A nanobody against a tryptophan synthase beta chain-like protein

The nanobody covers a surface made mostly of loops, with a few strand residues, on a tryptophan synthase beta chain-like protein from Gammaproteobacteria. Prolines and other hydrophobic side chains lie there among acidic groups. All structures and effects described here come from computer prediction, not measurement.

Target sequence: MRLIDNMVLEELFVQARSADRKRTHLLLHASHQEKVQRLLIAMVEGSYVEAHFHELPHQWEMFIVLQGEVQVCLHDEAGKVRQEQHFGPAHEAMIVELAPGDIHSVTCISERALLLEVKEGPFDPSFAKAFIQ

Starting nanobody: EVQLVESGGGLVQPGGSLRLSCAASGSNFRIMSAAWYRQAPGKGRELVAGINRRGGTLYADSVKGRFTISRDNAKNTLYLQMNSLRPEDTAVYYCAFVVRPPGSPRAELYWGQGTLVTVSS

Predicted complex (target, then binder):
């Protein structure tokens, strides 16, 4: 049994506030080869994950917004926003799943947000993200 | 809709070679990436090799140096050249394509039906 308590979560937000990207990750899996990869993402105001997609056929991912609120946008290859949705415990939905190749961006729109990300491994850093260009 | 047809599987002795093919048919899409996966009896599916739109490749450690992924864009066909085959390479091999319809923010994922490779004396 592993507890991830509020003290751990508050430390993640402290780290996020001091980071250039205004977010930090806590990996819960031991290696890139694990089949079920999971991580916590602490985001604070100003955090923006630019439009990108995951290339390999197994690379679906799910976000669960445990605290706060994020905006997820789907983009076409020219960068135009085609769909926009807000997620969080106070919204109609707090869970979003993205298929391989979905071009998406994520913005923290509350003071802070806590996300659980679940995805299928393996993960290879050379195929981590692809950006629209 | 895209249809995938795999071929090239069969029975081969250890040390032998096989070449798998996966042909995609359909229209109005770009292939963003493709990959080969395999599943041995009683085991989970595993990535064997992948290739992206720009031709970048990636291999599972267990097959590096023995297997080569390639594609023929004119034929929309993905290949896996398997050399120096071992009994542990025995599995059903699946191809998968990630394709994007023009102007879409979403891609579509297609899986082949699988082709059996048996490496046995």
């Amino acid at each position: 049994m592993r507890l991830i308590d509020n003290m751990v979560l508050e430390e993640l937000f402290v780290q996020a506030r001091s980071a250039d990207r205004k977010r930090t990750h806590l990996l819960l899996h031991a290696s890139h080869q694990e089949k079920v990869q999971r991580l916590l993402i602490a985001m604070v105001e100003g955090s923006y994950v630019e439009a990108h997609f995951h290339e390999l056929p197994h690379q679906w991912e799910m976000f669960i917004v445990l605290q706060g609120e994020v905006q997820v946008c789907l983009h076409d290859e020219a960068g135009k926003v085609r769909q926009e949705q807000h997620f969080g415990p106070a919204h109609e939905a707090m869970i979003v799943e993205l298929a391989p190749g979905d071009i998406h961006s994520v913005t923290c729109i509350s003071e802070r947000a806590l996300l659980l990300e679940v995805k299928e491994g393996p993960f290879d850093p050379s195929f981590a993200k692809a950006f629209i260009q | 809709e895209v249809q995938l047809v795999e071929s090239g599987g069969g029975l081969v002795q250890p040390g032998g070679s096989l070449r798998l093919s996966c042909a995609a048919s359909g229209s109005n899409f770009r292939i963003m990436s493709a990959a080969w996966y395999r599943q041995a009896p009683g085991k989970g599916r595993e990535l064997v090799a992948g290739i992206n739109r720009r031709g970048g490749t990636l291999y599972a450690d267990s097959v590096k140096g023995r297997f080569t992924i390639s594609r023929d864009n004119a034929k929309n066909t993905l290949y896996l050249q398997m050399n120096s085959l071992r009994p542990e390479d025995t599995a059903v091999y699946y191809c998968a394509f990630v394709v994007r319809p023009p102007g879409s923010p979403r891609a579509e994922l297609y899986w082949g039906q699988g082709t059996l490779v048996t490496v046995s004396s």

Numbering is sequential along each chain and follows no antibody scheme. Each trial mutates the nanobody and is compared with the parent sequence, the best design so far.

What does R53K do in CDR2, where the arginine forms a salt bridge with target E77? The mutation is predicted to be neutral and is not kept. Lysine scarcely reaches E77, so this bridge seems dispensable, perhaps because binder R30 and R100 also pair with that glutamate.

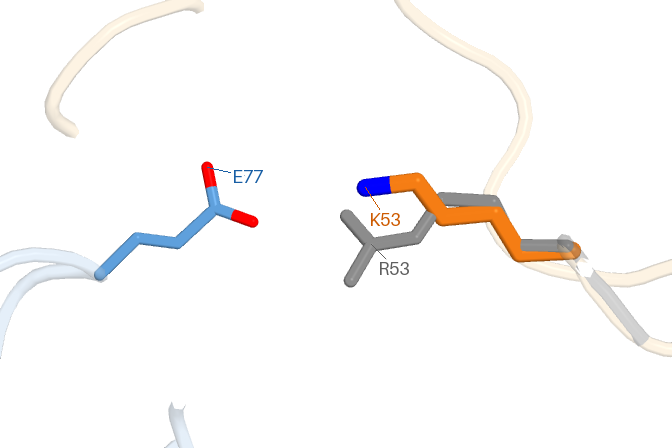
R53K beside target E77, with the old side chain in gray, the new one in orange and target residues in blue. Only one of the repeated predictions is pictured each time, with dashes for its possible hydrogen bonds; the text goes by what most predictions agree on, which may be fewer bonds.

How do R106L and A107G fare together in CDR3? R106 lies against target L74 and D102 and hydrogen-bonds to Q83, while A107 rests on target G101. Computed binding goes up, and both mutations enter the parent sequence. Leucine makes little contact, but G107 gains a backbone hydrogen bond to target D102, and binder R100 now meets target F53. Glycine may let the loop settle closer, though this trial cannot separate the two mutations.

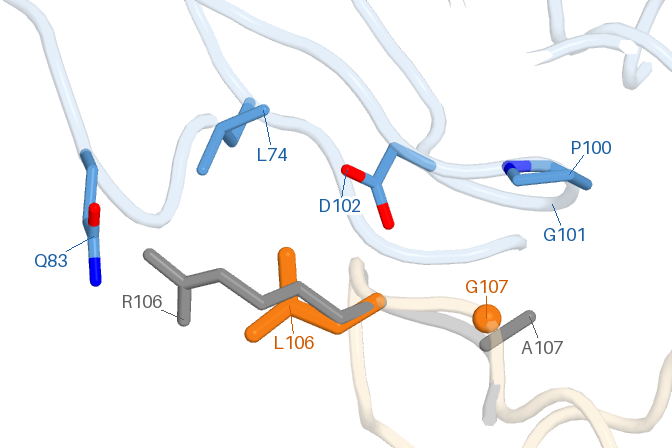
R106L and A107G with target L74, Q83, G101 and D102.

What follows from A96Y, at a CDR3 alanine that sits against target P57? It is predicted to be severely damaging and is dropped. Tyrosine touches P57 and hydrogen-bonds to its backbone, but binder Y37, R100 and L109 lose their packing against target H58, F53 and P57, respectively. The large ring probably displaces its neighbors.

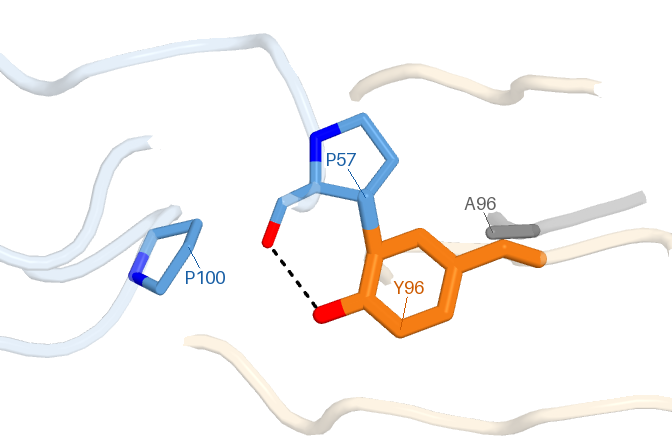
A96Y with target P57 and P100.

What about N52L with L109V? N52 in CDR2 contacts target E55 and F127, and L109 in CDR3 contacts target P57. The pair is predicted to be tolerated, without advantage, so the parent sequence stands. Both keep their partners, with L52 adding target L56 and V109 adding target P100. Nearby, binder R53 gains a backbone hydrogen bond to target E55, while binder L58 trades target D124 for L56. These shifts may offset one another.

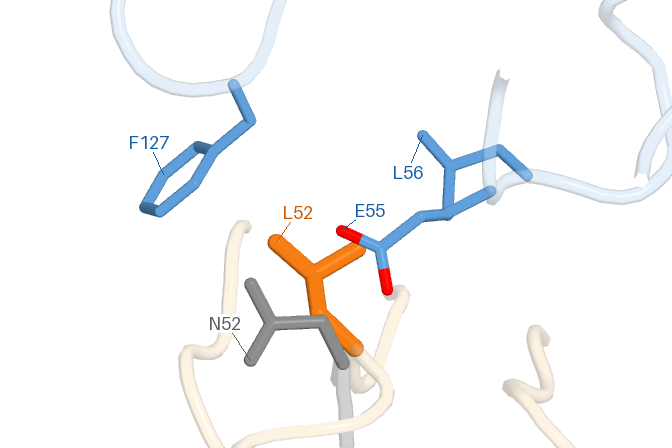
N52L with target E55, L56 and F127.

How does L58I affect a CDR2 position that rests on target D124 and F127? Computed binding hardly moves, and leucine stays. Isoleucine holds both contacts and adds target L56, suggesting that either hydrophobic shape serves here.

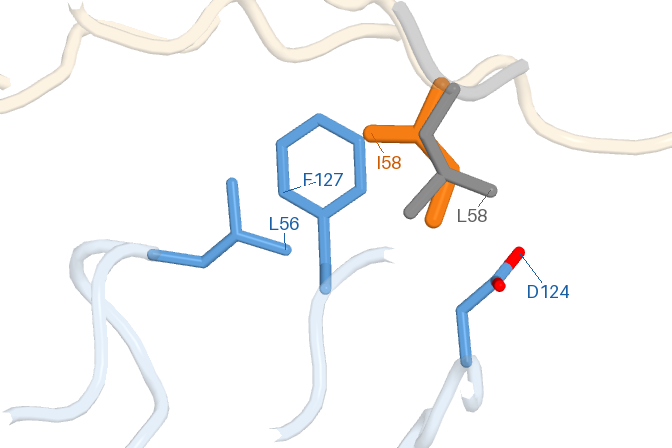
L58I with target L56, D124 and F127.

What happens when L106R restores arginine in place of a leucine that only grazes target L74, G101 and D102? The reversal is predicted to be neutral and is not adopted. Arginine recovers its contact with target L74 and its hydrogen bond to Q83. Since either residue does about as well beside G107, the earlier gain probably comes from A107G.

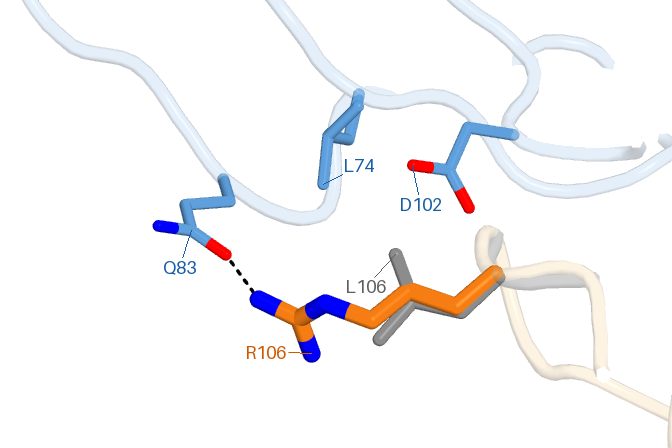
L106R with target L74, Q83 and D102.

What is the effect of R100D with L106I? Binder R100 lies against target F53, E77 and I103, forms a salt bridge with E77 and hydrogen-bonds to the G101 backbone. L106 makes only glancing contact. This variant is far less likely to bind, by the model, and is discarded. Aspartate loses the arginine's interactions and brings a negative charge toward an acidic patch, and added CDR1 contacts do not compensate. I106 is as loosely engaged as leucine, so R100D is the likelier cause.

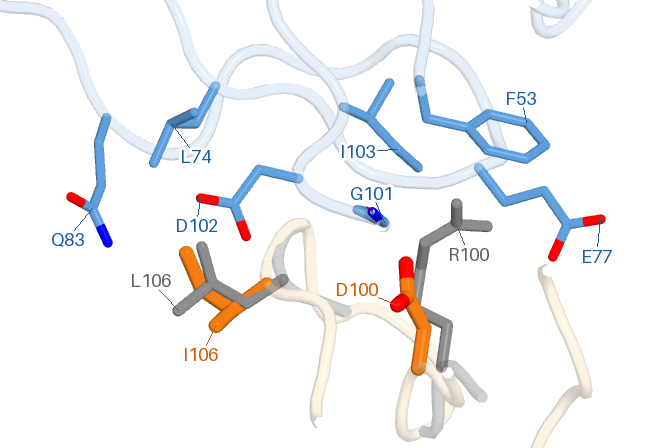
R100D and L106I with target F53, L74, E77, G101, D102 and I103.

How does CDR1 respond to M32I, where methionine leans on target F53? The mutation is predicted to be beneficial and joins the parent sequence. Isoleucine keeps F53 and also meets target E55. Its branched, less flexible side chain may fit this spot more snugly.

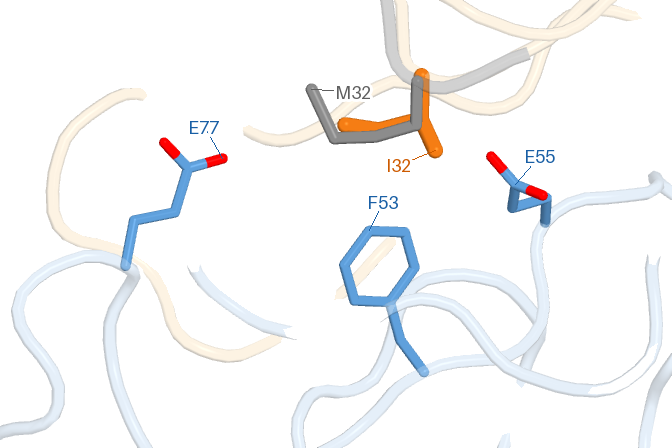
M32I with target F53, E55 and E77.

What comes of combining A35I and G107Y? A35 in CDR1 touches target P57, and G107 makes its backbone hydrogen bond to target D102. The pair is predicted to diminish binding sharply, and neither is kept. No reliable bound arrangement emerges, so there are no new contacts to interpret. Both add bulk close to the target, and either could cause crowding.

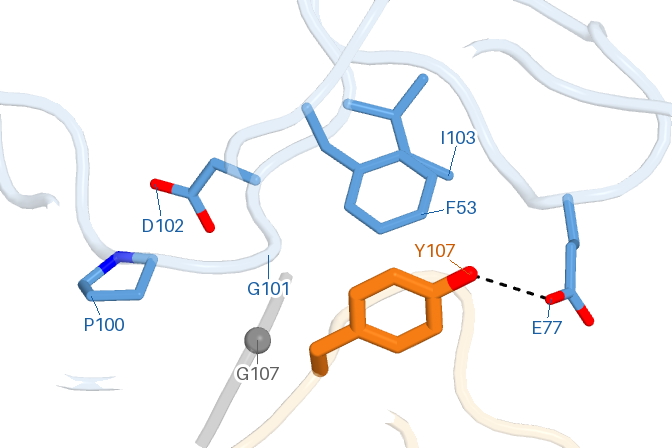
G107Y with target P100, G101, D102 and I103.

What does an aromatic ring do in L106F, replacing the leucine that skims target L74, G101 and D102? It is predicted to be neutral, and the parent sequence is unchanged. Phenylalanine settles against target L74, but, as with arginine, that contact appears to be worth little.

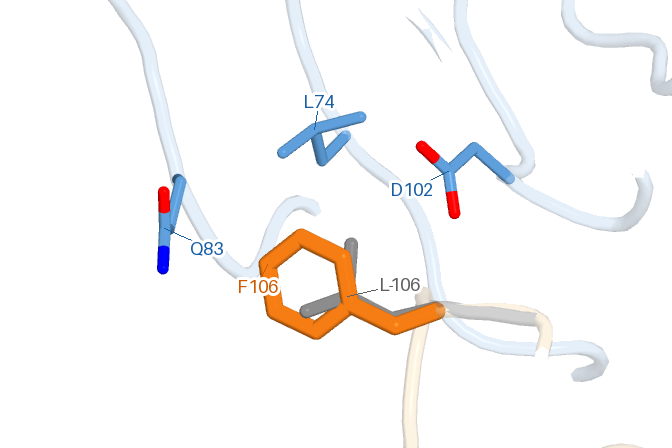
L106F with target L74, Q83 and D102.

Does G56N matter, at a CDR2 glycine that just brushes target F127? Computed binding stays about level, so glycine remains. Asparagine is similarly peripheral, which may explain the tolerance. Binder N52 gains a hydrogen bond to target E55, with no evident benefit.

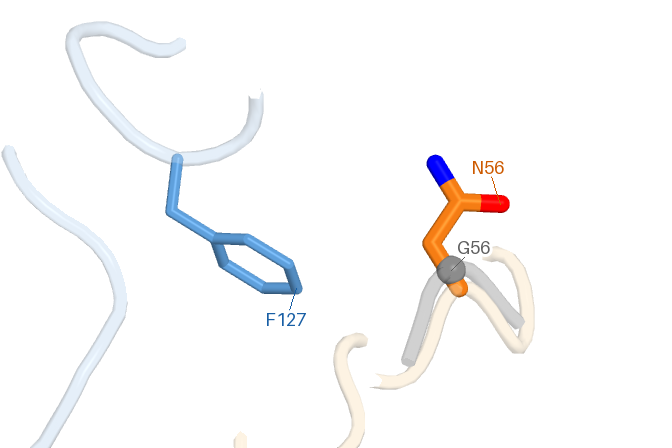
G56N with target F127.

How does CDR3 take V98K with R100W? V98 sits against target P57 and P100, while binder R100 engages target E77, I103 and the G101 backbone. Computed binding falls steeply, and the pair is rejected. The model cannot place this nanobody with confidence. Lysine puts a charge between prolines and tryptophan cannot form the salt bridge, so either mutation might be responsible.

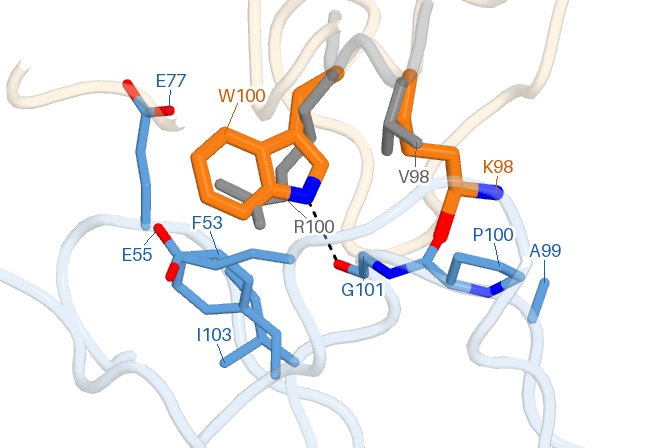
V98K and R100W with target E55, E77, P100, G101 and I103.

What do I32N and G50V do together? I32 contacts target F53 and E55, and G50 in CDR2 lies at the fringe of target L56. They are predicted to be deleterious and are not carried forward. N32 all but loses target F53. V50 reaches target L56 and F127, and binder N52 hydrogen-bonds to target E55, but binder A96 comes away from target P57. Lost hydrophobic contact at position 32 is a plausible cause, as is a shift forced by valine.

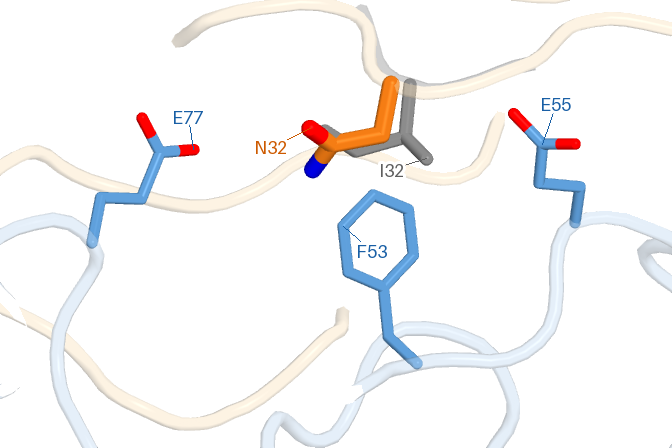
I32N with target F53, E55 and E77.

What does G107Y do alone, replacing the glycine bonded to target D102? It is predicted to be strongly deleterious, and glycine stays. Tyrosine lies on target G101 and I103, but the D102 bond disappears. Binder R100 also loses its hold on G101 and I103, and binder I32 leaves target E55. The ring apparently intrudes where the arginine docks. This could account for the earlier result with A35I, whose own effect remains unknown.

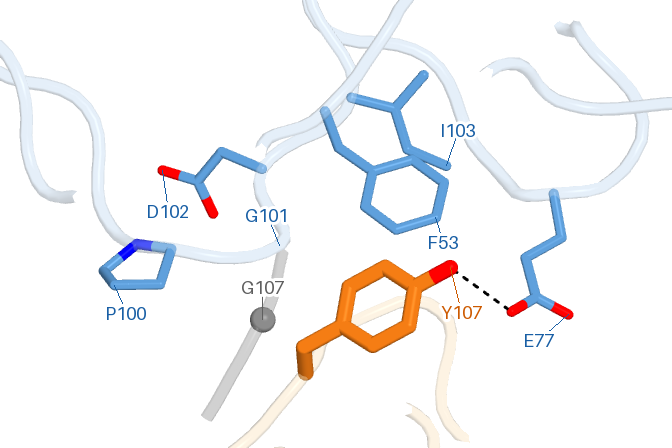
G107Y with target G101, D102 and I103.

And what of R100Y, at the arginine that spans target E77, G101 and I103? The mutation is predicted to be highly damaging and is set aside. Tyrosine touches E77 but makes neither the salt bridge nor the backbone hydrogen bond. Binder P105 loses target L74 and H75, and binder I32 loses target E55, despite some new CDR2 contacts. Together with the aspartate and tryptophan variants, this suggests that arginine's charge and reach help anchor CDR3.

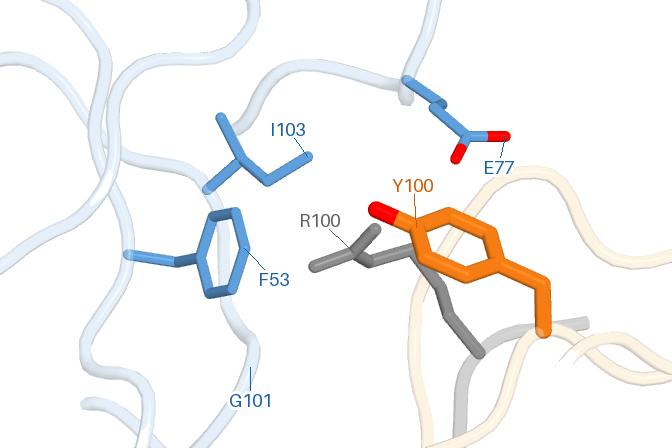
R100Y with target F53, E77, G101 and I103.

The best design overall carries M32I, R106L and A107G. It has a confidently modelled interface and is more likely to bind than the starting nanobody, by the model.

Final nanobody: EVQLVESGGGLVQPGGSLRLSCAASGSNFRIISAAWYRQAPGKGRELVAGINRRGGTLYADSVKGRFTISRDNAKNTLYLQMNSLRPEDTAVYYCAFVVRPPGSPLGELYWGQGTLVTVSS

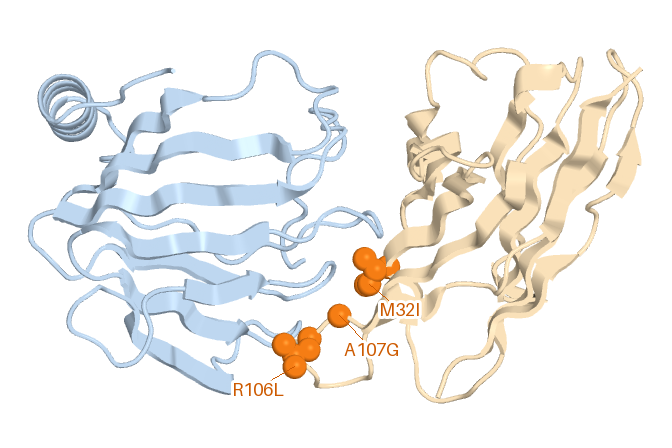
The final complex, with the target in pale blue, the nanobody in pale orange and side chains that differ from the start as orange spheres.

What does this target want from a binder? The predictions favor arginine at binder position 100, pairing with target E77 and the G101 backbone, and glycine at 107, bonding to target D102. They favor a branched hydrophobic residue at 32 against target F53, and a small one at 96 against target P57. Binder A35, V98 and L109 also surround P57, though their individual importance is unresolved.

Other binder contacts are present in the final model but untested: Y37 with target P57 and H58, R45 with E120, L47 with P122, R30 with E77, S33 with E55, and P105 with L74, H75, R82 and I103. Binder positions 53, 56, 58 and 106 appear tolerant of the replacements tried, as do 52 and 109 when changed together. The predictions argue against bulky rings at 96 or 107, against giving up the arginine at 100, and against adding a contact at the cost of those around it.